A nanobody against a DUF7079 domain-containing protein

The starting design is a nanobody that rests all three of its complementarity-determining regions (CDRs) on a mostly helical patch of a DUF7079 domain-containing protein from Pseudomonadota. All structures and binding outcomes described here are computed, and none has been measured.

Target sequence: MGNILTDIDLCEALSDIFVDNEVDYEYIASVAKHFPLEHVEMVFFEWVAPVCYTNGFTPVPPVWTFFDREQLWEDIQIVREKKIMGNKIEKIKMDIRQCFLRRYLAKDWQYLKKRLVD

Starting nanobody sequence: EVQLLESGGGLVQPGGSLRLSCAASGFTFRYYLMSWVRQAPGKGPEWVSAIGSLGIYTDYADSVKGRFTISRDNSKNTLYLQMNSLRAEDTAVYYCAKGFYPDYGGDYYRGQGTLVTVSS

Residues are numbered sequentially along each chain, not by an antibody scheme. In the binder's CDR1, Arg30 forms a salt bridge with target Glu74, and Tyr31 lies against target Glu70, Trp73 and Glu74. In CDR2, Ser53 hydrogen-bonds to target Glu81 through both backbone and side chain, and Leu54 rests on target Ile78. Binder Tyr57 stretches across target Glu81, Lys82, Met85 and Gly86 and hydrogen-bonds to Glu90. In CDR3, Tyr101 meets target Ile84 and Met85, while Tyr104 meets Ile84.

The first variant, L54Q/I56F/Y101K, is predicted to bind much more tightly than the starting design. Binder Gln54 keeps the leucine's contact with target Ile78, and Phe56 reaches the same residue from a position that had no stable contact. Lys101 gives up the tyrosine's hold on target Ile84 and Met85, but binder Phe100 and Leu33, respectively, now cover those residues. Binder Arg30 also adds a salt bridge to target Glu70. The benefit may come from a better fit across the loops, though this variant cannot show which replacement is responsible. It becomes the running best, with all three carried forward.

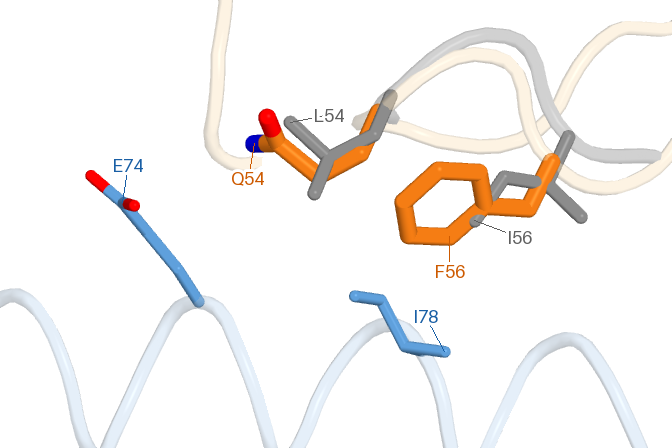
L54Q and I56F are shown near target Glu74 and Ile78, with old side chains in gray, new ones in orange and target residues in blue. Each close-up shows one of several predicted models, with close polar atoms joined by dashes; the text follows the consensus of the predictions, so the two can differ.

Y31K, in CDR1, is expected to reduce affinity sharply. In the running best the tyrosine lies against target Trp73 and Glu74, whereas with lysine the nanobody cannot be placed reliably. A positive charge might seem suited to the nearby glutamates, but a flexible chain probably cannot stand in for the broad face of an aromatic ring. Binder Tyr31 stays.

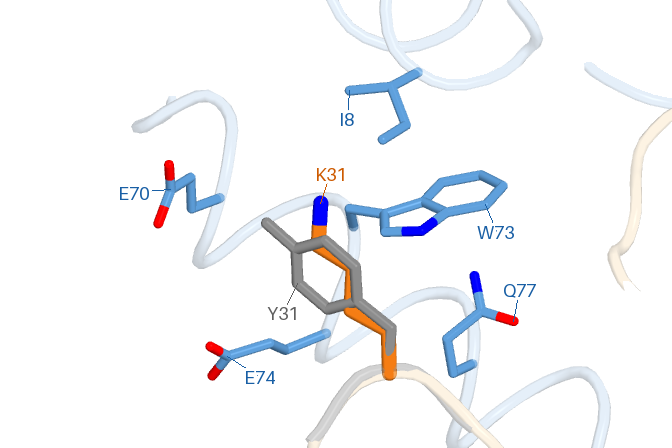
Y31K is laid onto the earlier design's pose, near target Glu70, Trp73 and Glu74.

With Y57R in CDR2, the nanobody is expected to be a much weaker binder. The tyrosine spans target Glu81, Lys82, Met85 and Gly86, of which arginine retains only Lys82 and Met85. It gains a salt bridge to target Glu90 but brings its positive charge close to that of Lys82, and binder Gln54 loses its contact with target Ile78. Repulsion and poorer packing plausibly outweigh the new ion pair, and the replacement is dropped.

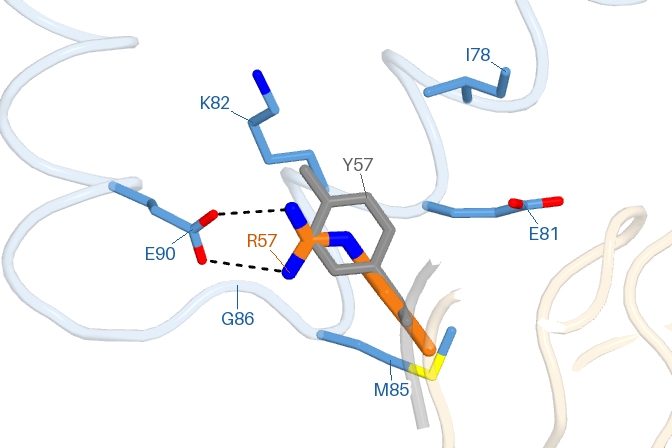
Y57R is shown with target Glu81, Lys82, Met85, Gly86 and Glu90.

F56I, which restores the original residue at this CDR2 position, is expected to enhance affinity. Both phenylalanine and isoleucine touch target Ile78 here, so the contacts do not explain the difference, although the smaller side chain may fit more comfortably. The result suggests that the first variant's gain comes from one or both of its other replacements. This variant becomes the running best, carrying L54Q/Y101K relative to the start.

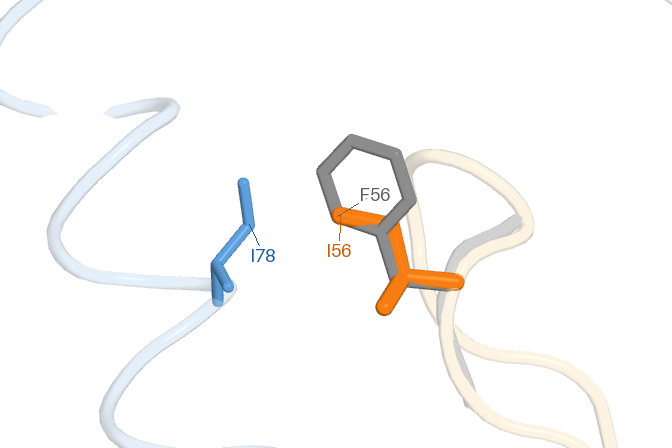
F56I is shown beside target Ile78.

The CDR1 replacement L33V is predicted to leave affinity about the same. Leucine rests on target Met85, and valine keeps that contact while also meeting target Glu81. Either modest aliphatic side chain seems adequate, and the added contact brings no evident benefit. The running best keeps Leu33.

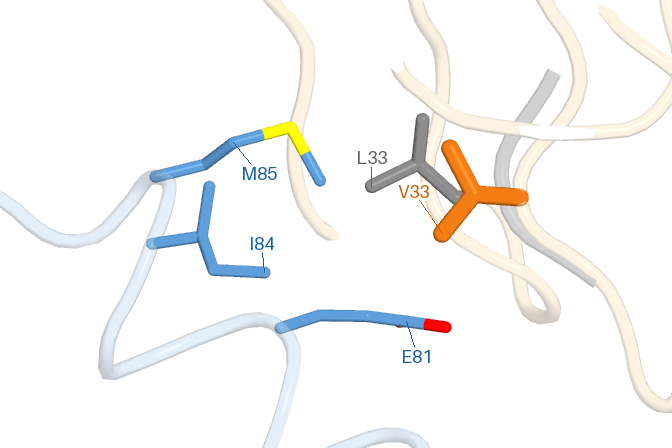
L33V is shown with target Glu81, Ile84 and Met85.

The S53Y variant is predicted to bind far more weakly. Binder Ser53 ties CDR2 to target Glu81 through backbone and side-chain hydrogen bonds, and with tyrosine no trustworthy model of the complex emerges. Tyrosine also has a hydroxyl, but holds it at the far end of a bulky ring, which probably prevents the close approach those bonds need. The serine is retained.

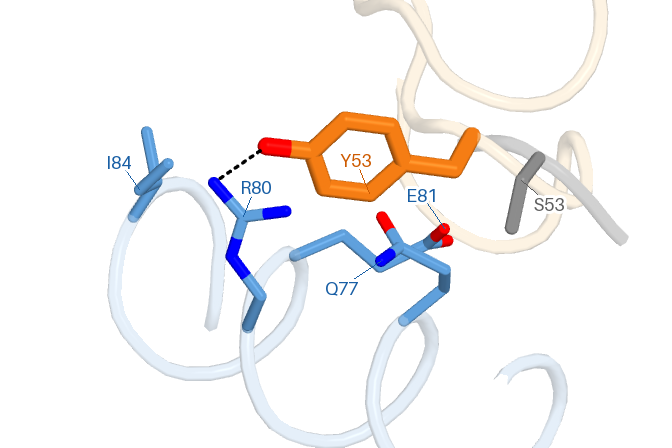
S53Y is shown among target Gln77, Arg80, Glu81 and Ile84.

G52R, at the adjacent binder position, is expected to reduce affinity greatly. The glycine only grazes target Glu81 and Met85, yet the arginine variant has no dependable binding mode. A residue with little contact can still matter: glycine may leave room for the target helix or allow a backbone shape that CDR2 needs. The running best is unchanged.

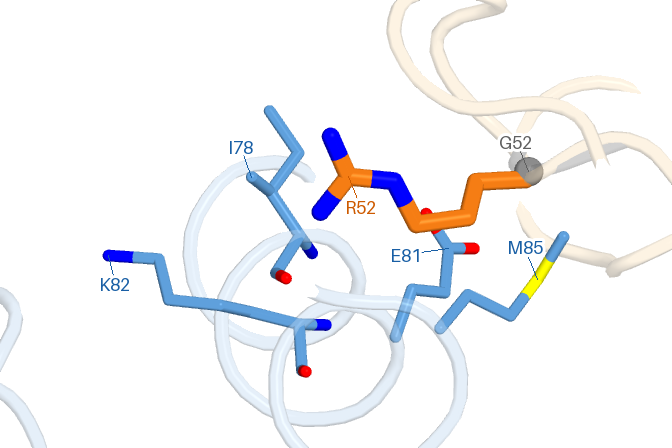
G52R is laid onto the earlier design's pose, beside target Ile78, Glu81, Lys82 and Met85.

A much weaker binder is expected from L33Y. Where leucine touches target Met85, tyrosine touches both Glu81 and Met85, but binder Phe100 loses its packing against target Ile84. Valine reaches the same target residues without a predicted penalty, so the likely problem is the ring's bulk, which may disturb the neighboring CDR3. Leucine remains in place.

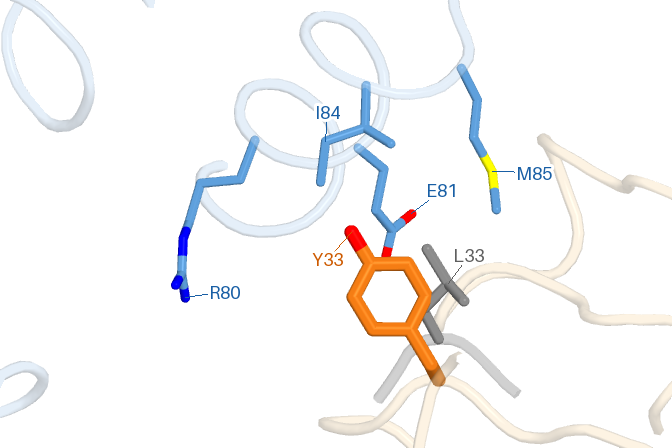
L33Y is shown with target Arg80, Glu81, Ile84 and Met85.

The combination T58I/F100L/Y104P is predicted to bind about as tightly as the running best. Binder position 58, in CDR2, brushes target Met85 with either side chain. In CDR3, Phe100 and Tyr104 both lean on target Ile84, whereas Leu100 hardly reaches it and Pro104 has no lasting contact. Meanwhile, binder Tyr57 regains the hydrogen bond to target Glu90 seen in the starting design. Either the CDR3 packing contributes little or its loss is offset, and the variant cannot distinguish these readings. None of the three is adopted.

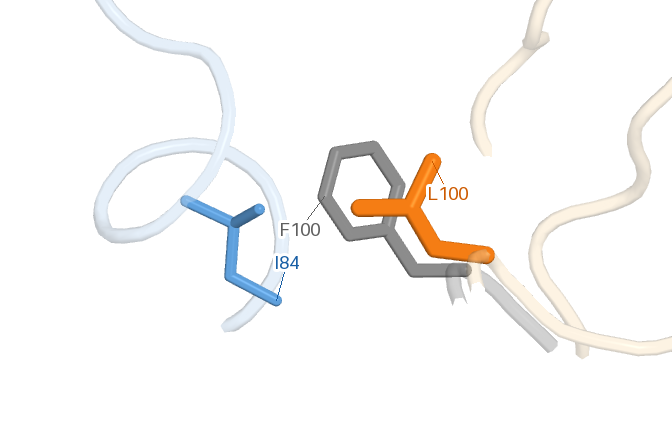
F100L is shown next to target Ile84.

Y31R is expected to lower affinity by a wide margin. The arginine lies against target Glu70 and Glu74 and forms salt bridges with both, but lacks the tyrosine's contact with target Trp73. Together with the lysine variant, this suggests that aromatic packing is worth more here than complementary charge. Exposed salt bridges often yield little, because both partners must shed water to form them. The binder keeps Tyr31.

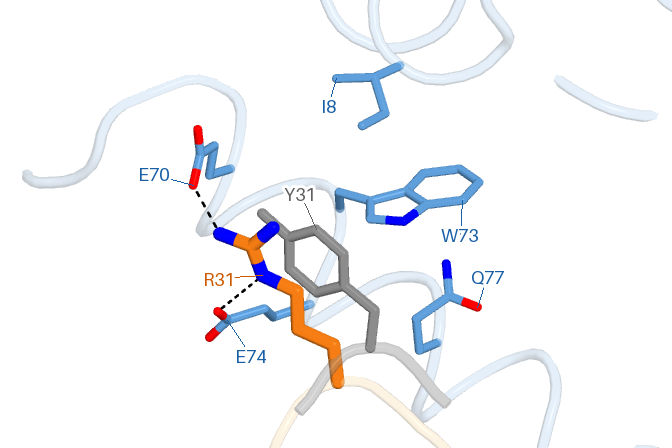
Y31R is shown with target Glu70, Trp73, Glu74 and Gln77.

The variant carrying Q54S in CDR2 is expected to be a far weaker binder. Glutamine rests against target Ile78, which the shorter serine scarcely reaches. Binder Tyr57 gains its hydrogen bond to target Glu90, evidently without making up the difference. Position 54 seems to need enough length to cover the isoleucine, which the methylene groups of glutamine can supply despite its polar tip. The glutamine is kept.

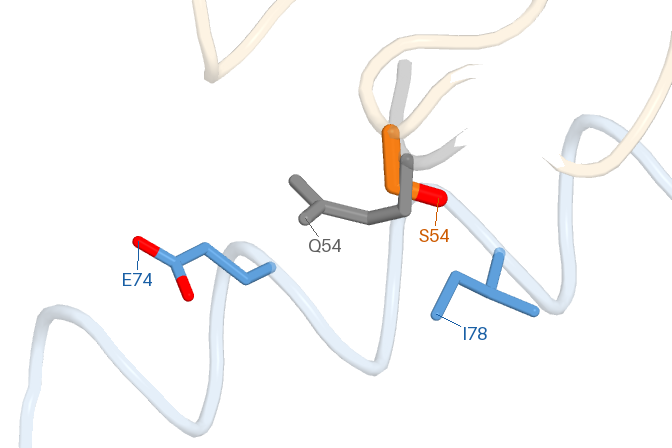
Q54S is shown near target Glu74 and Ile78.

For Y31N/Q54H/Y57H, the prediction is much weaker binding. In the running best, Tyr31 covers target Trp73 and Glu74, Gln54 covers target Ile78, and Tyr57 covers the patch around target Lys82 and Met85. The variant cannot be positioned with confidence, so its contacts are unknown. Exchanging both tyrosines for smaller polar residues may remove too much packing surface, but no single replacement can be blamed, and all are set aside.

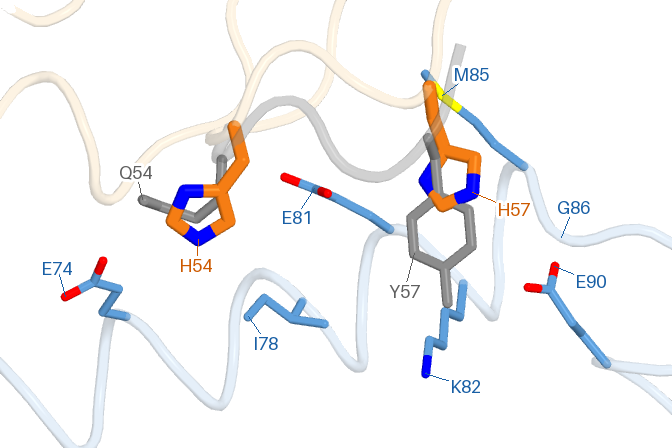
Y57H and Q54H are shown with target Ile78, Glu81, Lys82 and Met85.

L33P/S53T/Y104P, which alters all three CDRs, is expected to reduce affinity severely. The original binder residues supply, in order, packing against target Met85, hydrogen bonds to Glu81 and packing against Ile84. No reliable arrangement is found for the variant. Proline restricts the backbone, and threonine adds a methyl group at a closely fitted site, so either could interfere. Y104P also occurs in an earlier variant with little predicted change, which points tentatively to the other two replacements. The running best stands.

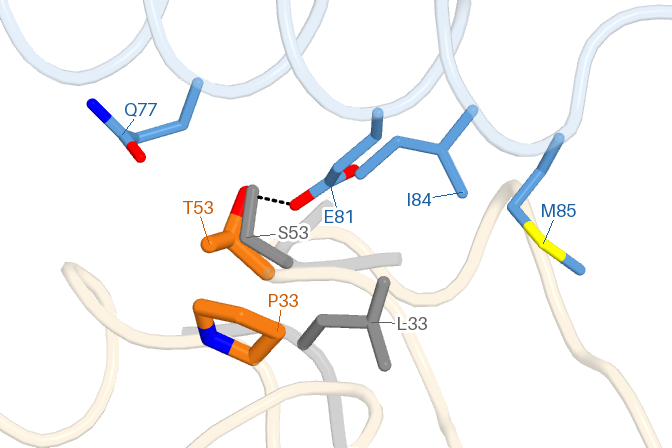
S53T and L33P are shown with target Gln77, Glu81, Ile84 and Met85.

With Q54K/K101Y/Y104P, the nanobody is predicted to bind much more weakly. Binder Lys54 keeps the glutamine's contact with target Ile78 and adds a salt bridge to target Glu74, but the nanobody shifts on the surface and its Ile56 comes away from Ile78. In CDR3, the restored Tyr101, like the lysine it replaces, finds no stable contact, and Pro104 loses the tyrosine's contact with target Ile84. The shift may cost more than the salt bridge returns, although its cause is not isolated. These replacements are not carried forward.

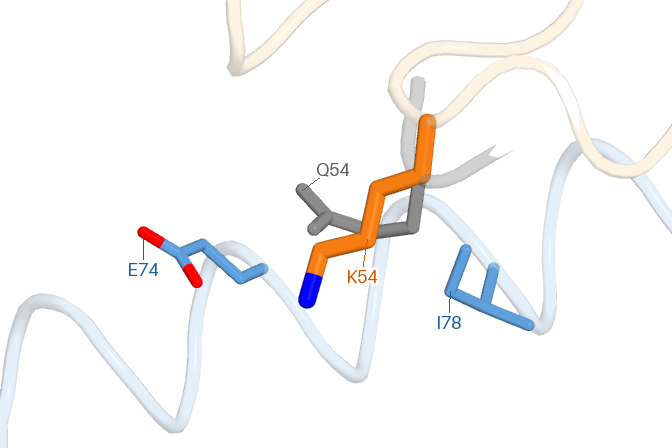
Q54K is shown beside target Glu74 and Ile78.

The CDR2 variant G52D/I56V/Y57F is expected to be a much weaker binder. In the running best, Gly52 sits lightly against target Glu81 and Met85, Ile56 meets target Ile78, and Tyr57 spans the patch from target Glu81 to Gly86. The variant's placement is too uncertain to assign contacts. Aspartate would put both bulk and negative charge near target Glu81, a plausible cause given the result with G52R, but the other replacements may contribute. The variant is discarded.

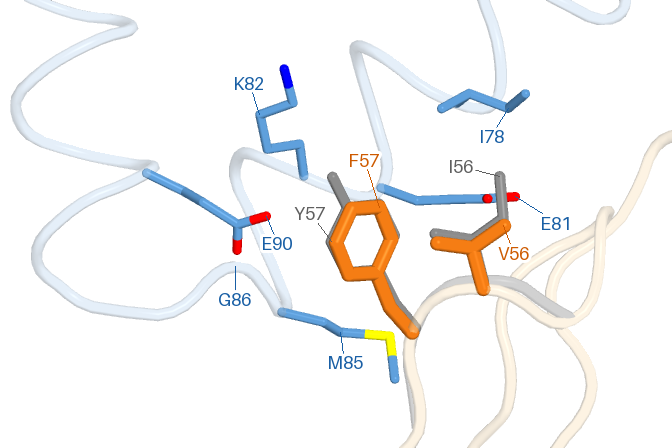
Y57F and I56V are laid onto the earlier design's pose, with target Ile78, Glu81, Lys82 and Met85.

R30N/S53L/Y57F is expected to bring a large reduction in affinity. Asparagine cannot reproduce the salt bridges from binder Arg30 to target Glu70 and Glu74, and leucine lacks the hydroxyl that binder Ser53 offers to target Glu81. Phenylalanine preserves the ring that lies over target Lys82 and Met85, yet no convincing complex is obtained. The loss of polar anchors in two loops is a reasonable explanation, though their shares cannot be separated. The running best is retained.

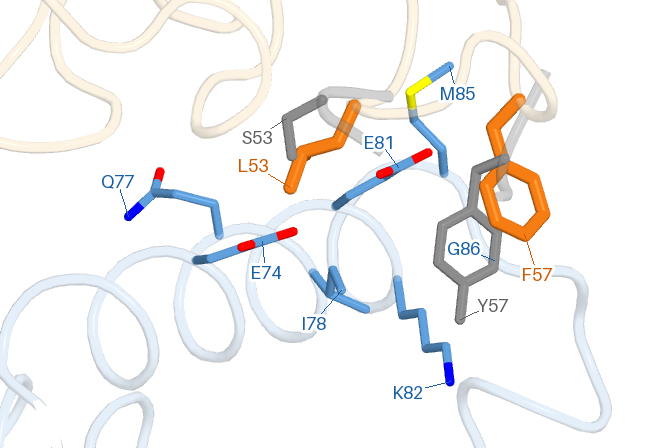
Y57F and S53L are shown with target Gln77, Ile78, Glu81, Lys82 and Met85.

Y57F on its own is predicted to make essentially no difference to affinity. Phenylalanine preserves the tyrosine's packing against target Glu81, Lys82 and Met85 and loses only the contact with Gly86. The ring therefore appears to matter more than the hydroxyl, and the predicted losses in the two preceding variants probably arise from their other replacements. The binder keeps Tyr57.

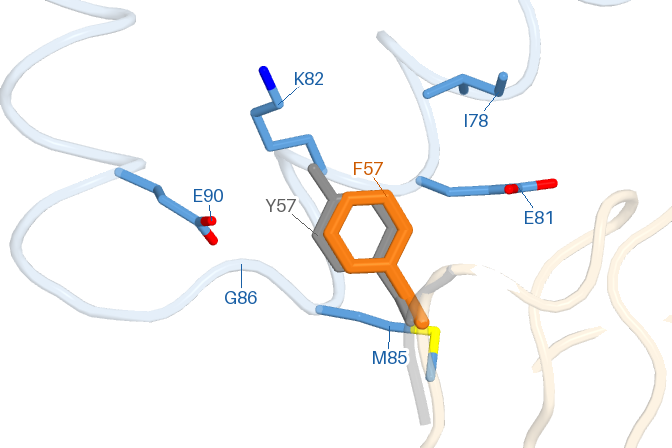
Y57F is shown with target Glu81, Lys82, Met85, Gly86 and Glu90.

The best design overall is the starting nanobody with L54Q/Y101K. It is predicted to bind much more tightly than the start, and its interface is modelled with confidence. Neither replacement is tested alone, so the gain belongs to the pair.

Final nanobody sequence: EVQLLESGGGLVQPGGSLRLSCAASGFTFRYYLMSWVRQAPGKGPEWVSAIGSQGIYTDYADSVKGRFTISRDNSKNTLYLQMNSLRAEDTAVYYCAKGFKPDYGGDYYRGQGTLVTVSS

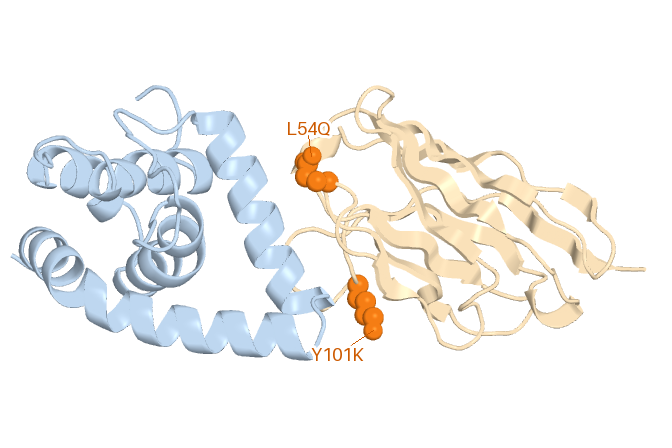
The final complex is shown with the target in pale blue, the binder in pale orange and the side chains that differ from the start as orange spheres.

The predictions favor a binder that grips this helical surface mainly through CDR1 and CDR2. In CDR1, Arg30 pairs with target Glu70 and Glu74, an aromatic residue at position 31 covers target Trp73, and a modest aliphatic residue at 33, leucine or valine, meets target Met85. In CDR2, they favor glycine at 52 and serine at 53 for close hydrogen bonding to target Glu81. Binder Gln54 and Ile56 cover target Ile78, and tyrosine or phenylalanine at 57 lies over target Glu81, Lys82 and Met85, with binder Asp59 also against Met85. CDR3 appears more forgiving: Phe100 and Tyr104 touch target Ile84 but can be exchanged in at least one combination, and Lys101 has no steady contact.

The predictions disfavor bulky side chains at binder positions 33, 52 and 53, phenylalanine in place of isoleucine at 56, and shortening position 54 to serine. They also disfavor trading the rings at 31 and 57 for positive charges. Although this face of the target is rich in glutamates, a new salt bridge is not expected to improve affinity when it comes at the cost of established packing.